Scientist: What sort of surface does this 84-residue minibinder cover on PhnH, a phosphonate C-P lyase system protein from Betaproteobacteria?

The target sequence is: MNNHLNTTLQPTLPTTLLSIWQADTQQRAFRKIMNAFARPGVIETLESEALLLTLATLLDGATTFADFDGILSEHDMARLEVATATAEQARFVLTHGEAAPAFTPSLGTLESPDMGATILLKIQAIGSGHRLKLTGPGVDGACEVAVNGLHPAWITAHQSWNSAFPLGVDFLLVAEHQVMALPRTTRIEGIK

The starting binder is: MKLRPLFNLYDTTGDRPELVAMVRVGTLETTEDELADDAREFGENKIASSPDSDLATVMMIIRDMDAPDPDATTVRFVPVVKRR

A model of the two together, with the target as the first chain:
């Protein structure tokens, strides 16, 4: 057959939208997110915009989610198909990192410390801005990292909510295509 | 398969296991063997910079989201040694 026209006339979906919802894309994002939790302060670059890909990877219909600040569009919320809860009860909470904490998350229980919240903090940039010094499991000695758009009260909240390990919460910082984790076991100091 | 893992990392260097990390992820299209490889990498990366940690194990708690029993889980232990 001799017709060459059909290869240029078919509409294509944006690669980013297709890849976010595909299982193999989420599996690769999962591995990067796992490494971020294993090595606090390591910046992982995801294959597409980090916020939606992280949510699509981490959330399912058996977990609860709170978009505390209404960051997600109605379209994206509908596509995620997640169970919602209050920020105080949800296992995953999304909020702006530039605003001070305005809720008390679930810290889990001694029987089920994994029921403590994972708080996704949307910030302006990872790798630039105010400096943090990190220590603790997964950090060789100390690690310095810069973040822009993280209200300093989140550092105080991290210390307070994680004062009685294994209870606590984990933070995942998200900016553009990047994620960086501050697990409950990480010690965080602001530096100049 | 549609599996939902929870990884609990225990430092087993000393006399009693110590829980040092937990990661909960949503449902993945994957296999138990692929999750075991992921668990091994998670544990290796977590203890690589911990000078007093030589041995660990990851307890994988896996639910098959397509299984008829809503409470059924598989528990699998993945041993981890510190990389040089």
């Amino acid at each position: 057959m001799n017709n060459h026209l059909n290869t240029t006339l078919q509409p294509t979906l944006p690669t980013t939208l297709l890849s976010i919802w595909q299982a193999d894309t989420q599996q690769r994002a999962f591995r990067k997110i796992m490494n971020a939790f294993a090595r606090p302060g390591v910046i992982e670059t995801l294959e597409s915009e980090a916020l939606l890909l992280t949510l699509a990877t981490l959330l399912d219909g058996a977990t609860t989610f709170a978009d505390f600040d209404g960051i997600l569009s109605e379209h994206d919320m509908a596509r995620l198909e997640v169970a919602t809860a209050t920020a105080e009860q949800a296992r995953f909470v999304l909020t702006h990192g530039e605003a001070a904490p305005a809720f008390t998350p679930s810290l889990g229980t001694l029987e089920s410390p994994d029921m403590g919240a994972t708080i996704l903090l949307k910030i302006q940039a990872i790798g630039s801005g105010h400096r943090l010094k990190l220590t603790g499991p997964g950090v060789d000695g100390a690690c310095e990292v810069a973040v822009n758009g993280l209200h300093p009260a989140w550092i105080t909240a991290h210390q307070s909510w994680n004062s009685a390990f294994p209870l606590g919460v984990d933070f995942l910082l998200v900016a553009e295509h990047q994620v960086m984790a501050l697990p409950r076991t990480t010690r965080i100091e602001g530096i100049k | 398969m549609k599996l939902r893992p929870l990884f609990n990392l225990y430092d087993t260097t000393g006399d009693r296991p110590e829980l040092v990390a937990m990661v909960r992820v949503g449902t993945l299209e994957t296999t138990e063997d692929e999750l075991a490889d992921d668990a091994r990498e998670f544990g290796e990366n977590k203890i690589a910079s911990s000078p007093d940690s030589d041995l660990a194990t990851v307890m994988m708690i896996i639910r098959d989201m397509d299984a008829p029993d809503p409470d059924a889980t598989t528990v699998r232990f993945v041993p981890v040694v510190k990389r040089r």

Colleague: It covers a largely hydrophobic helix face, carrying target Phe30, Met34, Phe37 and Ala38, and the surrounding loops. The binder meets it with two strands, a loop and a helix. Every structure and binding effect here comes from computation, with no experiment behind it. Each mutant is compared with the template, meaning the best design so far.

Scientist: Take L19Y with M22F, on the binder's second strand. Leu19 grazes target Pro113, Phe165 and Pro166, while Met22 rests against target Pro113, Asp114 and Arg184. Can the pair be regarded as beneficial for engagement?

Colleague: No, it is predicted to be inconsequential, so the template stays. Tyr19 lies against target Pro113 and Phe165, while Phe22 keeps only Asp114. A gain may offset a loss, or neither change may matter much.

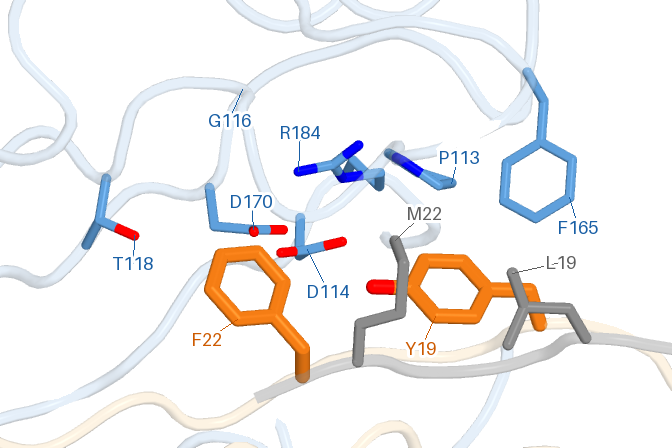
L19Y and M22F near target Pro113, Asp114 and Phe165, with old side chains gray, new ones orange and target residues blue. Throughout, dashed lines are the polar contacts of just the one model drawn; the text goes by what most predictions agree on, which may be fewer bonds.

Scientist: On the binder's first strand, Leu6 touches target Asp114, and Phe7 touches target Phe30 and Met34. Verdict on L6K with F7W?

Colleague: Detrimental, by prediction, and not kept. The mutant cannot be placed reliably on the target. The added charge or the larger ring could be responsible, but their effects cannot be separated.

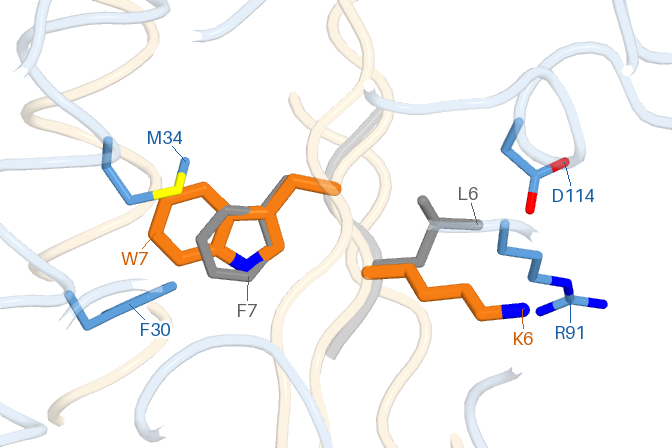
L6K and F7W with target Phe30, Met34, Arg91 and Asp114.

Scientist: M22D replaces the binder methionine lying against target Pro113, Asp114 and Arg184. Does it push affinity up or down?

Colleague: Far down, in the prediction, so Met22 stays. No dependable binding arrangement emerges. Aspartate probably gives up nonpolar contact while bringing a negative charge close to target Asp114.

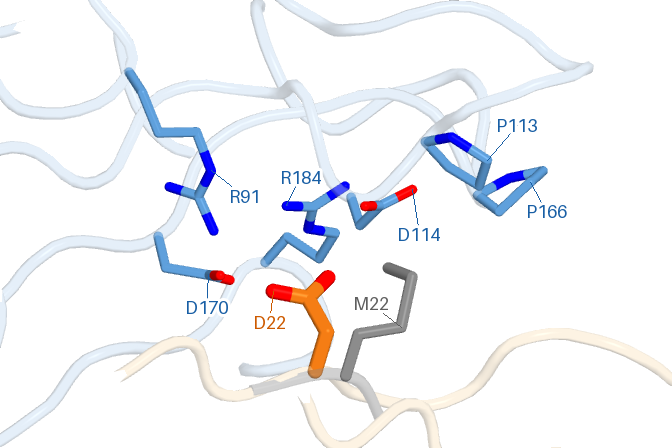
M22D with target Pro113, Asp114 and Arg184.

Scientist: Next door, binder Val23 contacts target Phe37. Tell me plainly whether V23F helps or harms binding.

Colleague: It is predicted to help, and this mutant becomes the template. Phe23 reaches target Phe30, Ile33 and Met34 as well as Phe37. The ring likely fills hydrophobic space that valine is too short to occupy.

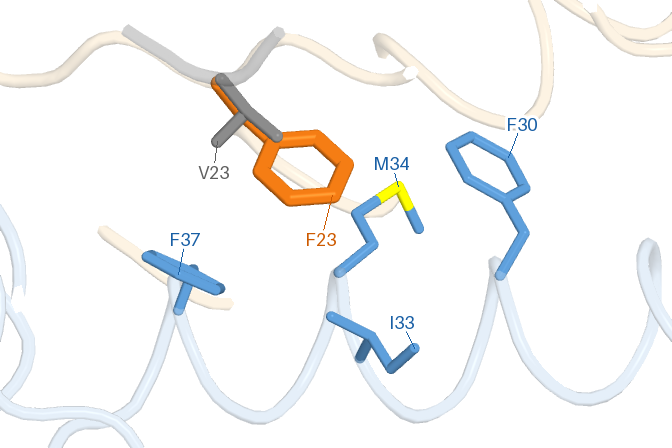
V23F with target Phe30, Ile33, Met34 and Phe37.

Scientist: In the binder's loop, Thr27 sits against target Asp60 and hydrogen-bonds to it through both backbone and side chain. How would you categorise T27G?

Colleague: Affinity-enhancing, as modelled, and carried forward. Gly27 keeps only the backbone bond, while binder Leu28 gains contact with target Gln27. Glycine may let the loop settle in a way that outweighs the lost side-chain bond.

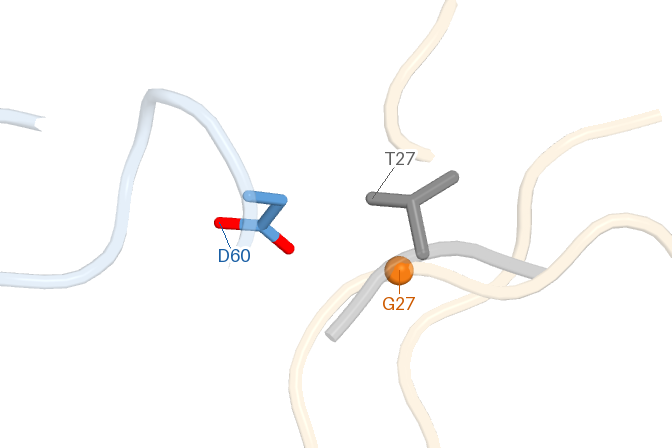
T27G beside target Asp60.

Scientist: Binder Met22 still touches target Pro113, Asp114 and Arg184. How does M22I fare against the template?

Colleague: About equally in the prediction, so methionine remains. Ile22 holds target Pro113 and Asp114 but loses Arg184. Considering phenylalanine and aspartate too, I infer that hydrophobic character matters more here than exact shape.

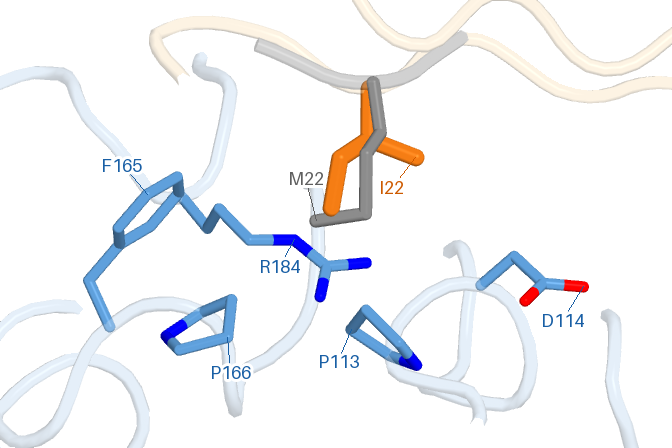
M22I with target Pro113, Asp114 and Arg184.

Scientist: On the binder's helix, Phe42 lies across target Met34, Phe37 and Ala38. Can F42E be regarded as beneficial?

Colleague: No, it is predicted to be highly detrimental and is dropped. There is no trustworthy placement to read contacts from, but trading an aromatic ring for a charge on a hydrophobic patch is probably costly.

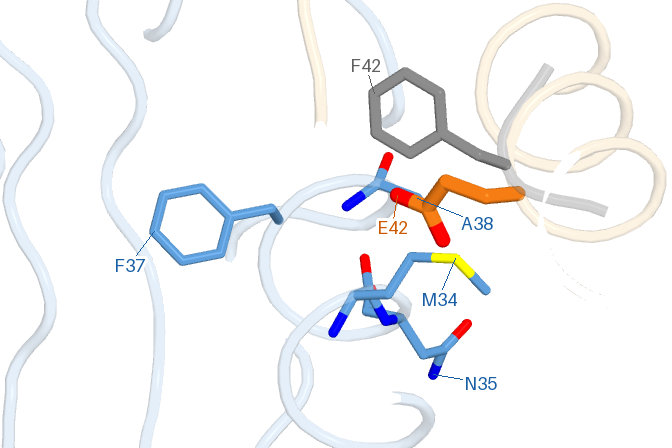
F42E, laid onto the template's pose, with target Met34, Phe37 and Ala38.

Scientist: Binder Val20, on the second strand, skims target Phe165 and Thr185. Lys46, on the binder's helix, contacts target Ala38 and Pro137 and hydrogen-bonds to the backbone of Phe37, Pro137 and Gly138. Verdict on V20T with K46I?

Colleague: Beneficial, as computed, and both enter the template. Thr20 remains peripheral, and Ile46 keeps target Ala38 and Pro137 without those hydrogen bonds. A branched, uncharged side chain may suit that nonpolar spot, though neither change can take sole credit.

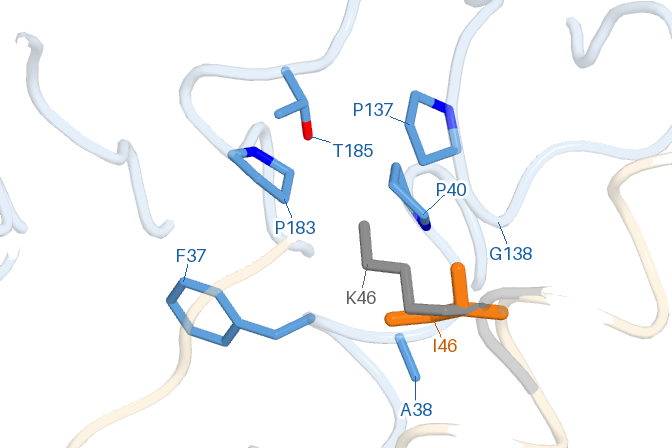
K46I with target Phe37, Ala38, Pro137 and Gly138.

Scientist: Binder Phe42 covers target Met34, Phe37 and Ala38, while binder Ser50, in a loop, hardly reaches target Gly138. Does F42A with S50F push affinity up or down?

Colleague: Sharply down, by prediction, so neither is kept. Ala42 retains only target Met34, while Phe50 meets target Pro137, Gly138 and Val139. Losing the ring at 42 is the likelier cause given F42E, although Phe50 could contribute.

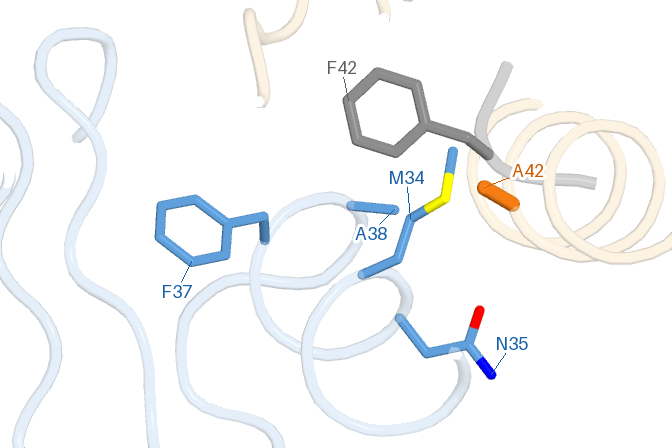
F42A with target Met34, Phe37 and Ala38.

Scientist: In this template, binder Phe7 only brushes target Phe30 and Met34. Plainly, does F7V help or harm?

Colleague: It harms predicted binding greatly, and Phe7 stays. Val7 does nestle against both residues, but the binder shifts, and its Leu28 and Glu29 lose their hold on target Gln27. The ring may help set the binder's orientation despite its light contact.

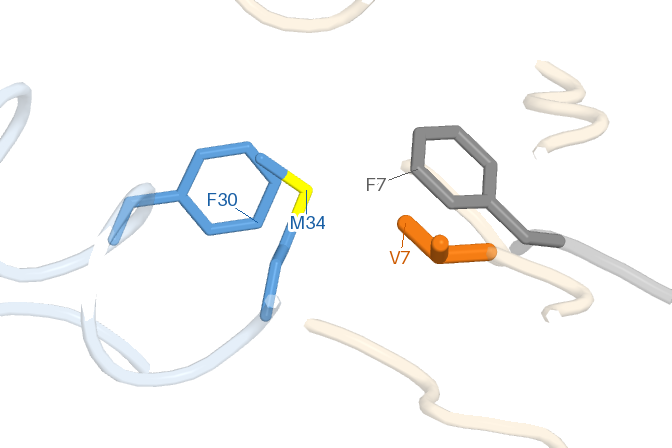
F7V with target Phe30 and Met34.

Scientist: Binder Leu19 now leans on target Phe165. Which category fits L19Y alone?

Colleague: Affinity-neutral in the prediction, leaving the template unchanged. Tyr19 keeps target Phe165 and adds Pro113 and Pro166. Apparently leucine already supplies most of what this patch rewards.

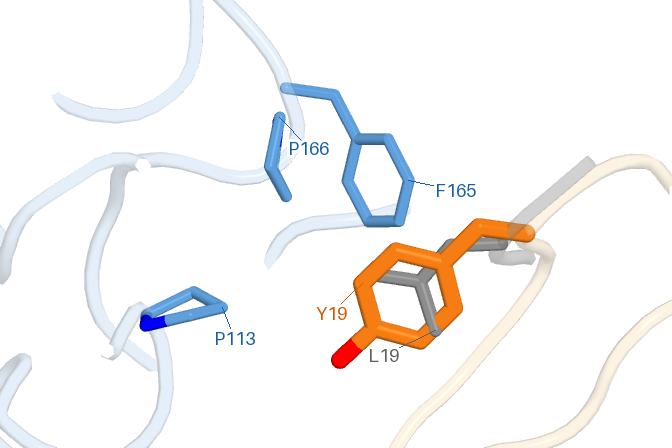
L19Y with target Pro113, Phe165 and Pro166.

Scientist: And how does L19S fare, replacing that same leucine against target Phe165?

Colleague: It fares far worse, as modelled, and is set aside. Ser19 scarcely reaches Phe165, and binder Arg4 loses a salt bridge to target Asp60. Since leucine and tyrosine both serve, position 19 seems to need a sizeable nonpolar surface.

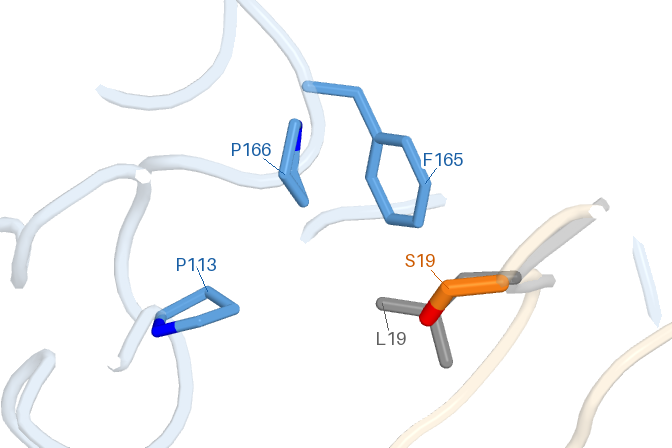
L19S with target Pro113, Phe165 and Pro166.

Scientist: Besides that salt bridge to Asp60, Arg4 on the binder's first strand hydrogen-bonds to the backbone of target Ala62. Can R4L be considered beneficial?

Colleague: No, its computed effect is detrimental, so arginine stays. Leu4 makes only glancing contact with Ala62. It can form neither polar interaction, which probably explains the decline.

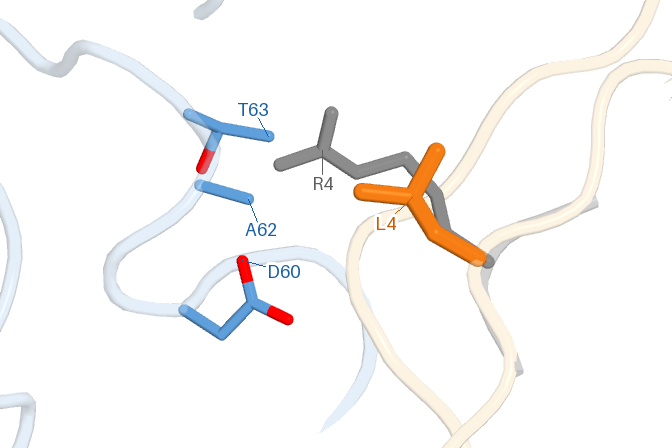
R4L with target Asp60, Ala62 and Thr63.

Scientist: In the binder's loop, Gly26 shares a backbone hydrogen bond with target Leu58. Binder Glu29 touches target Ala23 and bonds through its backbone to target Gln27. Verdict on G26S with E29W?

Colleague: Strongly detrimental, by prediction, and not adopted. Trp29 keeps glutamate's contacts. Ser26 keeps its backbone bond, adds hydrogen bonds to the backbone of target Leu58 and Asp60, and presses on Leu59 and Asp60. These contacts don't explain the loss, and either change could cause it.

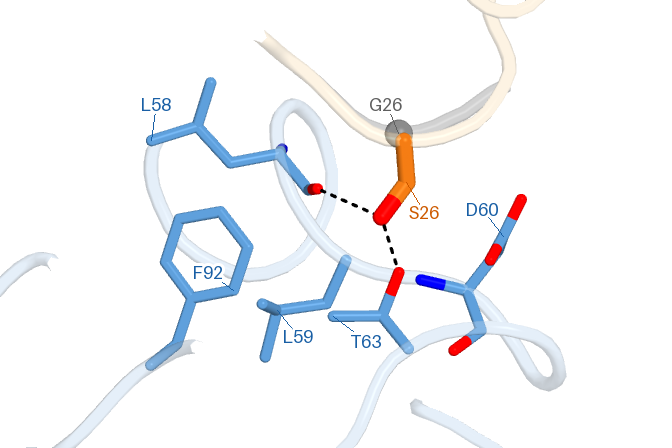
G26S with target Leu58, Leu59 and Asp60.

Scientist: Val25, in the same binder loop, rests on target Phe30 and Leu58. I'd welcome your opinion on whether V25G moves affinity up or down.

Colleague: Up, according to the prediction, and it joins the template. Gly25 has little contact with either, but binder Pro5, Phe7 and Leu28 gain target Phe30, Met34 and Gln26, respectively. Removing the side chain may let neighbours sit closer, even though binder Arg4 loses its salt bridge and Gly26 its backbone bond.

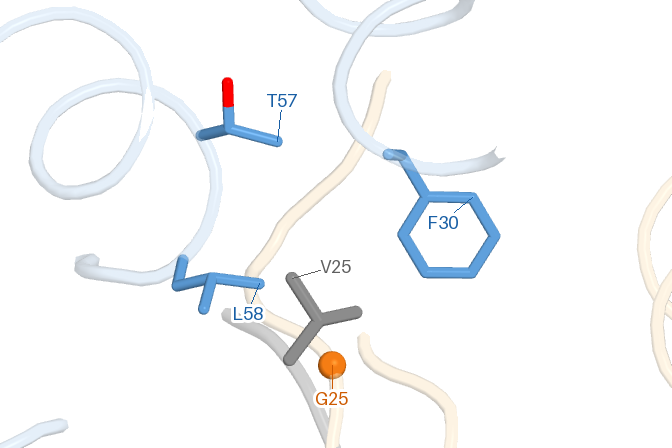
V25G with target Phe30, Thr57 and Leu58.

Scientist: Arg63, on the binder's third strand, just grazes target Ala62. Does R63L help or harm?

Colleague: Neither, really, as computed, so the template stands. Leu63 touches Ala62 just as lightly, suggesting this position is too peripheral to matter much.

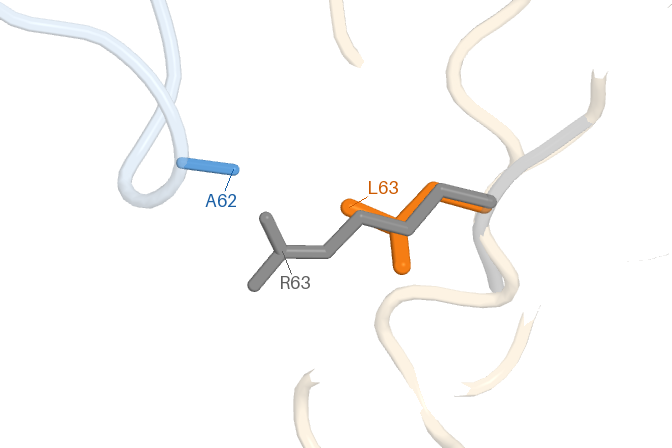
R63L beside target Ala62.

Scientist: Binder Gly26 now has only faint contact with target Thr57, Leu58 and Asp60. How do you categorise G26N?

Colleague: Strongly affinity-reducing in the prediction, so glycine stays. Asn26 contacts target Leu58 and Asp60 and hydrogen-bonds to Thr63 and the Leu58 backbone. However, binder Phe7, Leu35 and Asp38 all lose target Phe30. A side chain here may prop the binder away from the hydrophobic face.

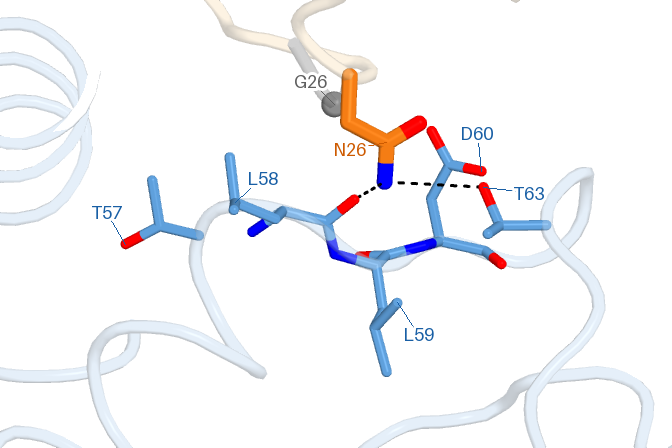
G26N with target Leu58, Asp60 and Thr63.

Scientist: G26S with M65A replaces that lightly touching glycine and a methionine, in another binder loop, that rests on target Asp60. How does this mutant fare?

Colleague: Worse, by prediction, and it is not kept. Ser26 contacts target Leu58 and Leu59 and bonds to the Leu58 backbone, while Ala65 has no consistent partner. Binder Phe7 again loses target Phe30. That fits crowding at 26, though removing methionine may also cost something.

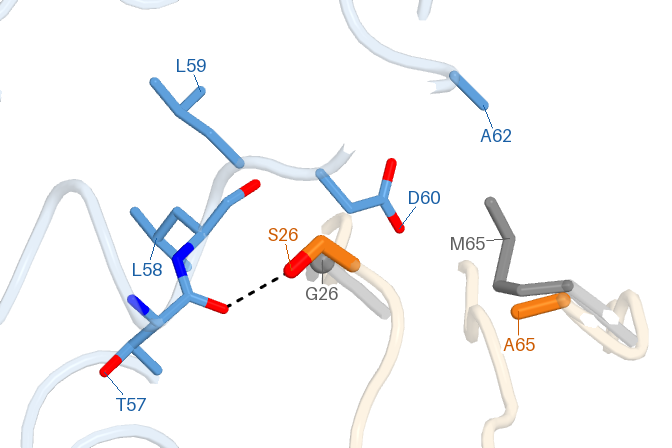
G26S and M65A with target Leu58, Leu59 and Asp60.

Scientist: Which design comes out best overall?

Colleague: The one carrying V20T, V23F, V25G, T27G and K46I. It is predicted to bind far better than the start, with a confidently modelled interface.

Its sequence is: MKLRPLFNLYDTTGDRPELTAMFRGGGLETTEDELADDAREFGENIIASSPDSDLATVMMIIRDMDAPDPDATTVRFVPVVKRR

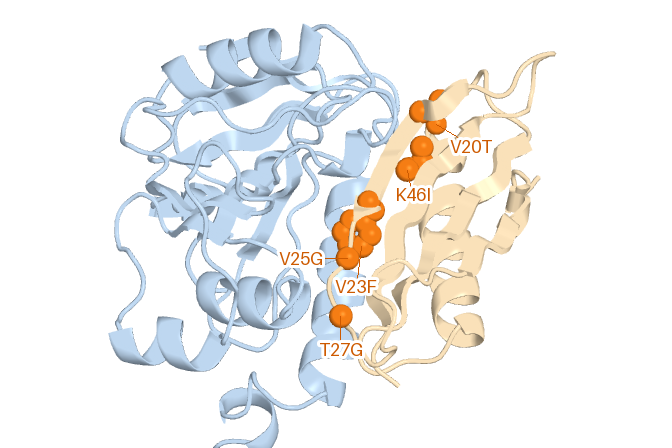
The final complex, with the target pale blue, the binder pale orange and side chains that differ from the start as orange spheres.

Scientist: So what does this target want from a binder?

Colleague: The predictions favor phenylalanines at binder positions 7, 23 and 42, covering the target helix from Phe30 to Ala38. Around them, they favor substantial, largely nonpolar side chains at 19 and 22, facing target Phe165 and Pro113. Isoleucine at 46 appears to suit target Ala38 and Pro137, though its evidence is shared with Thr20.

They also favor glycines at binder positions 25 to 27, probably so the loop can lie close beside target Leu58 and Asp60, and arginine over leucine at 4. In the final model, binder Asp38 pairs with target Arg31 and binder Asn45 bonds to target Asn35, but no mutant tests either.

They disfavor acidic residues at binder positions 22 and 42, small ones at 7, 19 and probably 42, and added bulk at 26. New hydrogen bonds at the edge appear to be a poor trade when they cost contact with the target's hydrophobic helix.